The target is an excisionase family DNA binding domain-containing protein from Bacillota, or possibly one domain of it. Its site is largely helical and rich in tyrosines, with basic and polar side chains among them.

Target sequence: MSVPYINYKQLEEFYTIKGTCELFEMSKSELKAACEKYNVQPRQNEIGVYGFVKYDICRLHNLLYYEGRNHDSDVREEDPWA

Starting antibody Fv: VH: QVQLQESGAEVMKPGASVKISCKATGYSLTRYPLEWVKQRPGHGLEWIGEIKVGNGEQYYNEKFKGKATFTADTSSNTAYMQLSSLTSEDSAVYYCARMPHLEDYWGQGTTLTVSS VL: DIELTQSPATLSVTPGDSVSLSCRASQSIYDFLHWYQQKSHESPRLLIKYATELESGIPSRFSGSGSGTDFTLSINSVETEDFGMYFCQQFMDPLMTFGGGTKLEIK

Predicted structure:
Amino acid sequence: MSVPYINYKQLEEFYTIKGTCELFEMSKSELKAACEKYNVQPRQNEIGVYGFVKYDICRLHNLLYYEGRNHDSDVREEDPWA
Amino acid sequence: QVQLQESGAEVMKPGASVKISCKATGYSLTRYPLEWVKQRPGHGLEWIGEIKVGNGEQYYNEKFKGKATFTADTSSNTAYMQLSSLTSEDSAVYYCARMPHLEDYWGQGTTLTVSS
Amino acid sequence: DIELTQSPATLSVTPGDSVSLSCRASQSIYDFLHWYQQKSHESPRLLIKYATELESGIPSRFSGSGSGTDFTLSINSVETEDFGMYFCQQFMDPLMTFGGGTKLEIK
């Protein structure tokens, strides 16, 4: 499963873990795995909520977007124009 | 071994259309976004757009909307870019490229000459 | 749109000199900038990822620095194979853009 295209200039400055899952269209377990792979750790905002700052979102998304798919990902099998 | 092989040089008249091919070997085009880039002497490199062959999503530089059209044939693992209504401003070298995550890959370039 | 301005346009040097090439973005792009080398009659080749990360197989005389708007590609002790064009590229804007390039030539 790939992450969707994101316009980085339109991102907020902080996303909760839940918000990041929605943004990347992935589960918490998938997001955790991506974070461990690319060594990106959640941080707390000024009111103690865990999430990711804009830079971490952009960096993690960029790596995931261009990572590619080694296993039979859905992208090849789902072509709405075929 | 990953390779992007483009079609050969083209000489075209103004007003015509041309279709440049980019054949991938060593990986499936459906796995990574593919970029198209224009290079004119004195103008550097310009990003034309991107196709995600696997799901058909396409993103174009506004400057090239209406000029460039991306297609692909997954059975031959080949992407195509069509340039329409050619003018002398379209004379350039055109690259297909796969942007880096681990490594970058570029086609060898297709030289297009539009002469009046 | 994010514009990338490279300077100087041309840099004439003798092999063995050390040089710095500048790329400036019209707005902050964090470290979402790649550097490419293009030799005459060849396709571009990636040198530096994310402003500072040296690509595998690229000689250690190449290094990148900077973040935000000001970026530098440095070549310590230029070798004859280093002459050619150098381009920066940004990925912060959905429309990727390239700088105008710096020509590194022998003097």

Binder residues carry H: for heavy or L: for light, numbered sequentially along each chain; target residues have no prefix. Initially, the heavy chain covers Y65 through G68, while the light chain spans Y5 through K9 and Y55 through L63. All structures here are modelled, so every effect on binding is a prediction.

## H:E50, L:D93 and L:P94

Combining H:E50→M, L:D93→Q and L:P94→E sharply reduces predicted binding. Originally, H:E50 hydrogen-bonds to Y65, L:D93 forms a salt bridge with K9, and the L:P94 backbone bonds to Y5. The mutant cannot be placed reliably on the target, so we cannot tell which change matters.

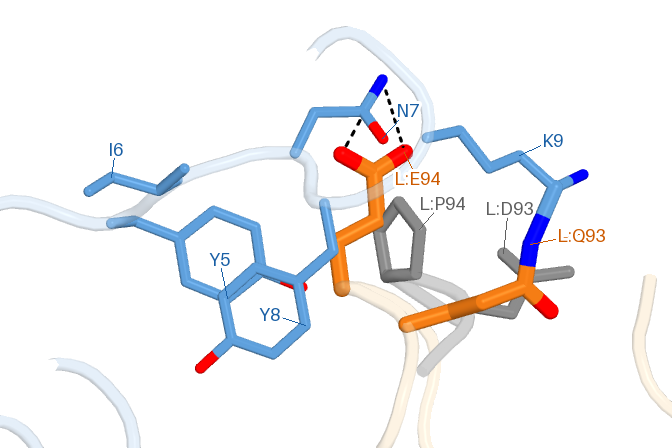
L:P94→E and L:D93→Q near Y5 through K9, with old side chains gray, new ones orange and target residues blue. In every panel, a dashed line is a polar contact in that particular model; the text follows the consensus of the predictions, so the two can differ.

## H:P100, H:H101 and L:M92

Predicted affinity rises with H:P100→A, H:H101→P and L:M92→Y, and this mutant becomes the current lead. H:A100, like the proline, only grazes Y66. H:P101 gives up the histidine's hydrogen bonds to Y38 and the L63 backbone, but nestles against N62, L63 and Y66. L:Y92 keeps the Y8 contact, reaches K9 and hydrogen-bonds to K54. That longer reach may help, though the changes share the credit.

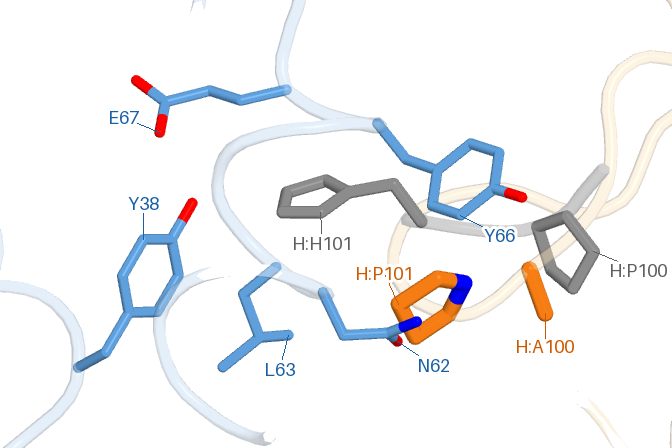
H:H101→P and H:P100→A beside Y38, N62, L63, Y66 and E67.

## H:G54

With H:G54→S, predicted binding is essentially unchanged, so glycine stays. The glycine has no persistent contact and the serine merely brushes R69, suggesting a peripheral position.

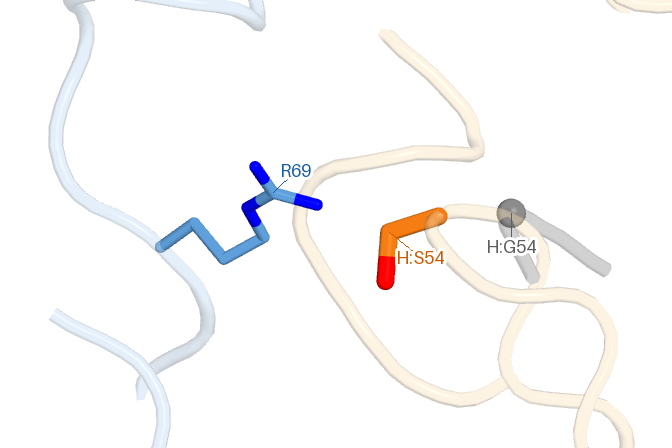
H:G54→S near R69.

## L:D93

L:D93→Y leaves predicted affinity about where it was and is not kept. The K9 salt bridge gives way to glancing contacts with N7, Y8 and K9, and L:Y92 loses its bond to K54. Apparently the salt bridge is dispensable, as exposed ion pairs often are, although a new contact between L:M96 and Y66 may compensate.

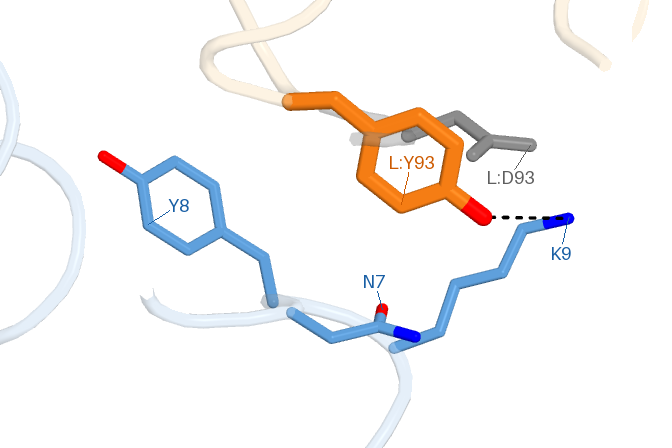
L:D93→Y beside N7, Y8 and K9.

## L:P94

L:P94→K is predicted to strengthen binding greatly, and it joins the current lead. Proline rests against Y5 and N7; lysine keeps Y5 and hydrogen-bonds to Y65, while L:Y30 gains contact with K54. The lysine probably suits this spot because its long hydrocarbon stem can lie along one tyrosine while its amine reaches another.

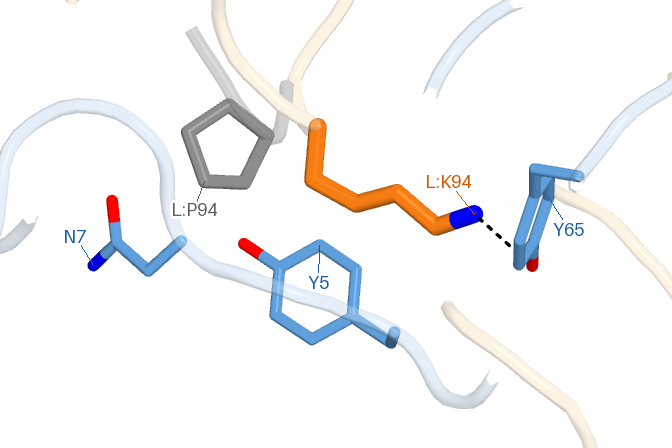
L:P94→K with Y5, N7 and Y65.

## L:F91 and L:L95

Predicted affinity falls with L:F91→T and L:L95→P, and both are discarded. Threonine replaces the phenylalanine's packing against N62 with hydrogen bonds, one through its backbone. Position L:95 stays off the target either way. Contacts shift elsewhere, with H:P33 leaving Y65 and H:P101 leaving L63. Proline may distort CDR-L3, but the two effects cannot be separated.

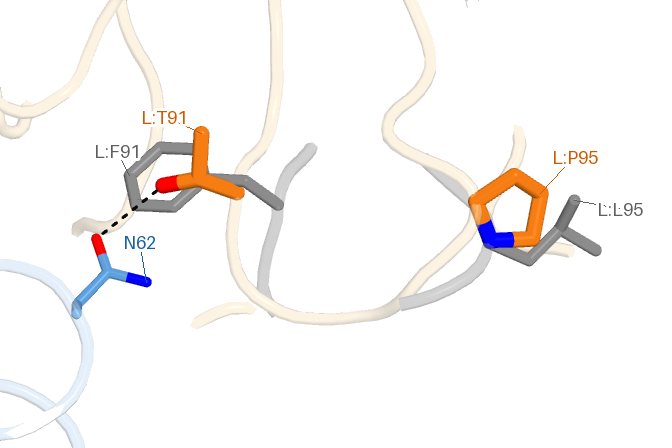
L:F91→T and L:L95→P, shown with N62.

## H:Y32 and L:E53

Together, H:Y32→D and L:E53→W are predicted to weaken binding severely, so the current lead stands. The tyrosine lies over E67 and G68, whereas aspartate hardly reaches them and brings negative charge near E67. Tryptophan forfeits the salt bridge to R59, although L:D31 picks one up. Either change could be costly.

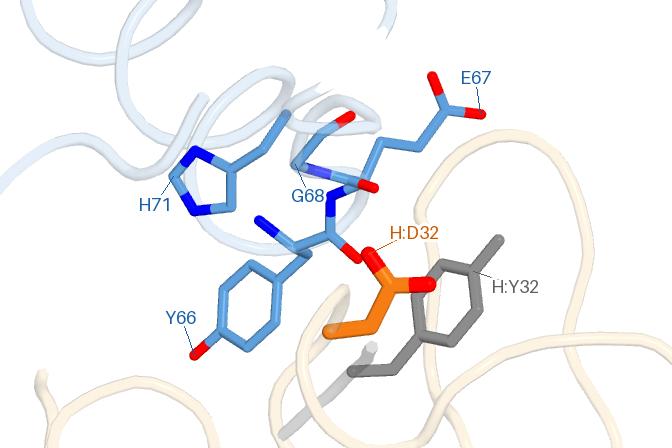
H:Y32→D near Y66, E67, G68 and H71.

## H:M99, H:P101 and L:D93

The mutant carrying H:M99→L, H:P101→H and L:D93→W shows much reduced predicted binding and is dropped. Position H:99 skims Y66 as before. Histidine retains only L63 of the proline's partners, without recovering its original hydrogen bonds, and H:L102 loses E67. Tryptophan leans against K9 in place of the salt bridge. Since L:93 tolerates tyrosine, I suspect CDR-H3, though tryptophan's extra bulk could also matter.

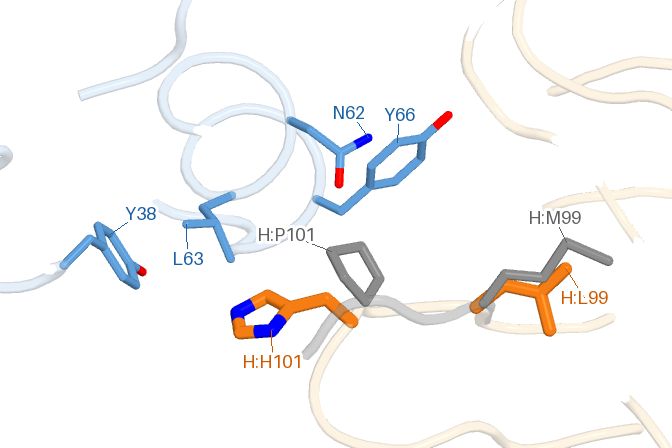
H:P101→H and H:M99→L near Y38, N62, L63 and Y66.

## H:L102

H:L102→E lowers predicted affinity, so leucine remains. Leucine sits against L63 and E67, while glutamate makes only faint contact with Y38 and E67. The likely cost is lost hydrophobic packing, plus repulsion from E67.

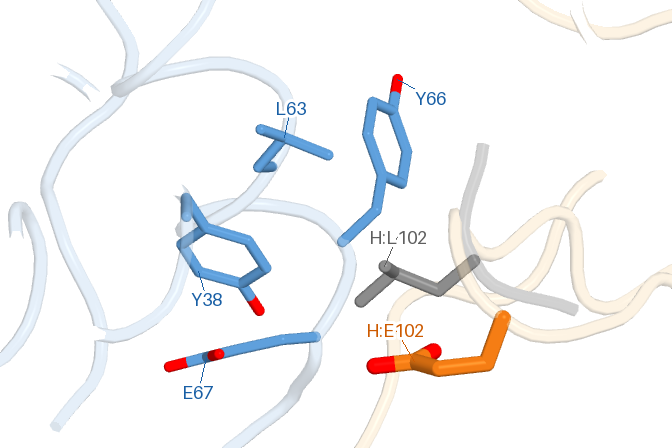
H:L102→E among Y38, L63, Y66 and E67.

## L:Y92

Predicted binding drops steeply with L:Y92→L, which is not adopted. Leucine still meets Y8 but loses K9 and the hydrogen bond to K54, and L:Y30 also loses K54. This single change suggests that hydrophobicity alone is insufficient, and that the tyrosine's ring and reach matter.

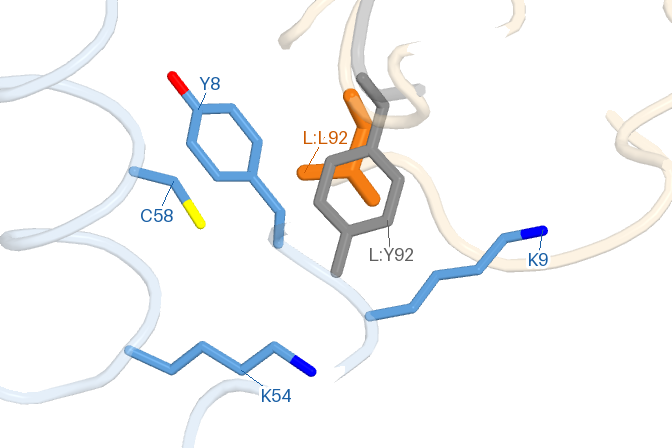
L:Y92→L with Y8, K9, K54 and C58.

## H:E50 and L:Y50

Pairing H:E50→S with L:Y50→L greatly reduces predicted binding, and neither is kept. The glutamate hydrogen-bonds to Y65; the tyrosine lies against R59 and L63 and hydrogen-bonds to N62. Neither shorter replacement holds on to the target, and the L:E53 salt bridge to R59 also disappears. Both chains seem to lose an anchor, though their shares are unknown.

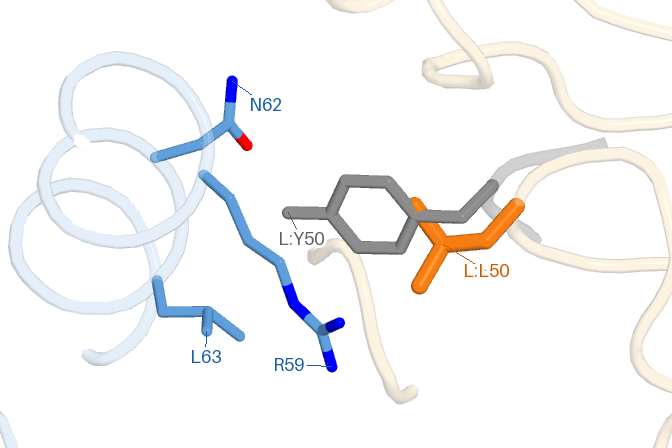
L:Y50→L beside R59, N62 and L63.

## H:D104 and L:F91

With H:D104→L and L:F91→N, predicted binding is improved, and both enter the current lead. Where phenylalanine simply rests against N62, asparagine hydrogen-bonds to it through side chain and backbone, and also contacts Y66. H:104 stays off the target, but nearby H:A100 now meets Y66 and E67, and H:K52 bonds to S2. The earlier threonine also bonds to N62, so those bonds alone do not guarantee a gain. The Y66 contact or the accompanying changes may make the difference.

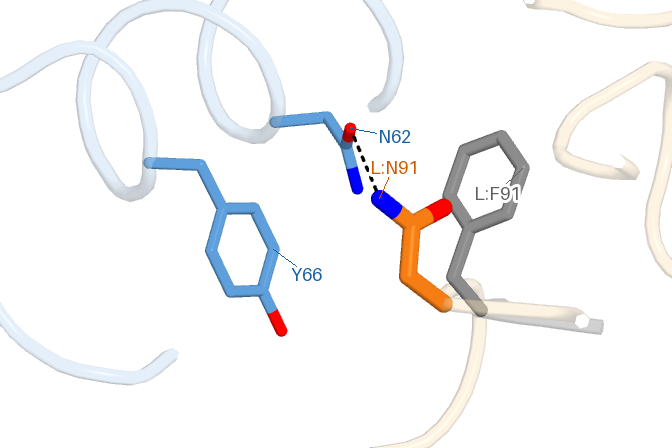
L:F91→N with N62 and Y66.

## H:A100 and L:Y92

Predicted affinity falls a long way with H:A100→Y and L:Y92→E, leaving the current lead in place. H:Y100 keeps E67 but loses Y66, and L:E92 only brushes Y8 and K9 where the ring lay against Y8. The binder shifts, and H:L102 loses Y38 and E67. Crowding at H:100 and removal of the L:92 ring are both plausible causes.

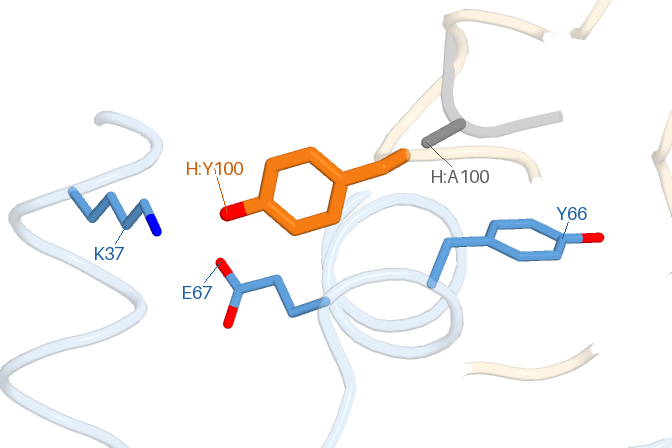
H:A100→Y near K37, Y66 and E67.

## H:P33 and H:A100

H:P33→F with H:A100→K is predicted to weaken binding considerably and is set aside. Phenylalanine adds Y66 to the proline's Y65 contact, but lysine loses the alanine's fit against Y66 and E67, forming no salt bridge. The hydrogen bonds from H:E50 to Y65 and H:K52 to S2 vanish, suggesting that the added bulk displaces useful neighbours.

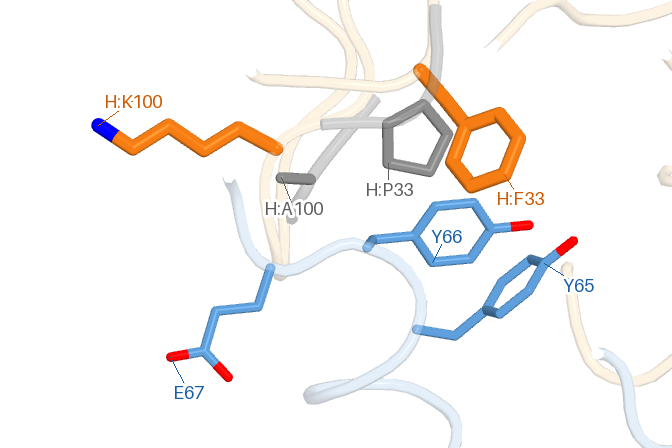
H:P33→F and H:A100→K beside Y65, Y66 and E67.

## L:Q27, L:Y92 and L:M96

L:Q27→D, L:Y92→V and L:M96→I together reduce predicted binding and are not carried forward. Aspartate turns a marginal K9 contact into a salt bridge, valine keeps Y8, and isoleucine keeps Y66. However, L:K94 loses its bond to Y65, and L:Y50 packs less against N62. The branched replacements may seat CDR-L3 less well, consistent with the preference for tyrosine at L:92.

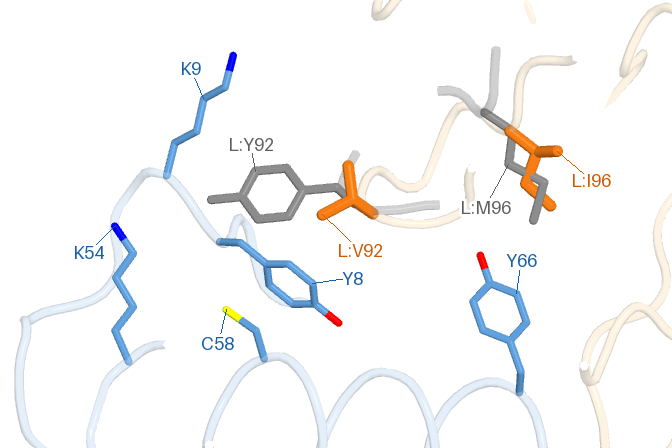
L:Y92→V and L:M96→I with Y8, K9, K54, C58 and Y66.

## H:P33 and L:Y30

Predicted affinity falls with H:P33→L and L:Y30→W, so neither is retained. Leucine extends the proline's contact from Y65 to Y66, and tryptophan extends the tyrosine's from Y55 to K54 and C58. These broader contacts do not explain the decline, though proline's rigidity may matter.

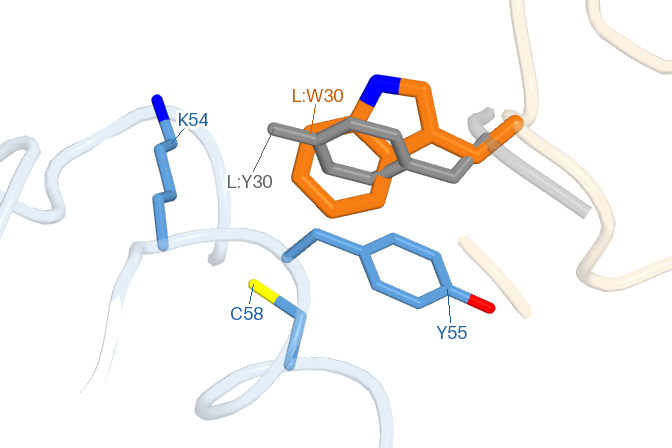
L:Y30→W beside K54, Y55 and C58.

## What the target wants

The best design carries H:P100→A, H:H101→P, H:D104→L, L:F91→N, L:M92→Y and L:P94→K. Its interface is modelled with confidence, and its predicted binding is greatly improved over the start.

Final design: VH: QVQLQESGAEVMKPGASVKISCKATGYSLTRYPLEWVKQRPGHGLEWIGEIKVGNGEQYYNEKFKGKATFTADTSSNTAYMQLSSLTSEDSAVYYCARMAPLELYWGQGTTLTVSS VL: DIELTQSPATLSVTPGDSVSLSCRASQSIYDFLHWYQQKSHESPRLLIKYATELESGIPSRFSGSGSGTDFTLSINSVETEDFGMYFCQQNYDKLMTFGGGTKLEIK

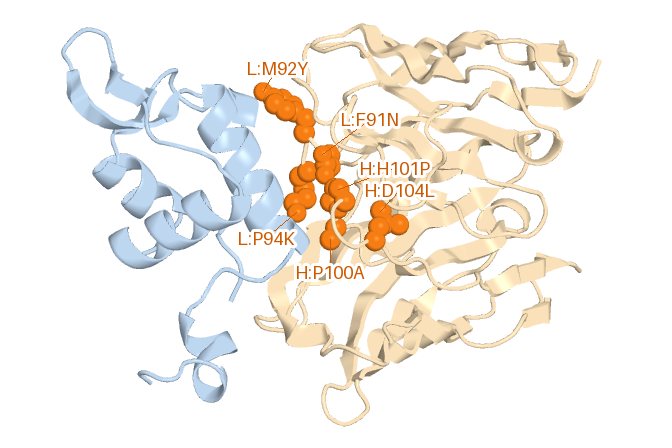
The whole final complex, with the target pale blue, the binder pale orange and side chains that differ from the start as orange spheres.

Single changes give the clearest guidance. The predictions favor lysine at L:94 to span Y5 and Y65, tyrosine at L:92 against Y8, and hydrophobic leucine at H:102 beside L63 and E67. H:54 and L:93 appear more tolerant.

Combined changes give softer support for hydrogen-bonding partners at L:N91 and L:Y50 for N62, and at H:E50 for Y65. They also favor an acid at L:53 facing R59, aromatic H:Y32 over E67 and G68, and compact H:P33, H:A100 and H:P101 around the helix bearing Y65 and Y66.

The predictions argue against placing acids near E67, removing the L:92 ring or enlarging H:33 and H:100. Extra contacts, even a salt bridge to K9, do not by themselves ensure better predicted binding.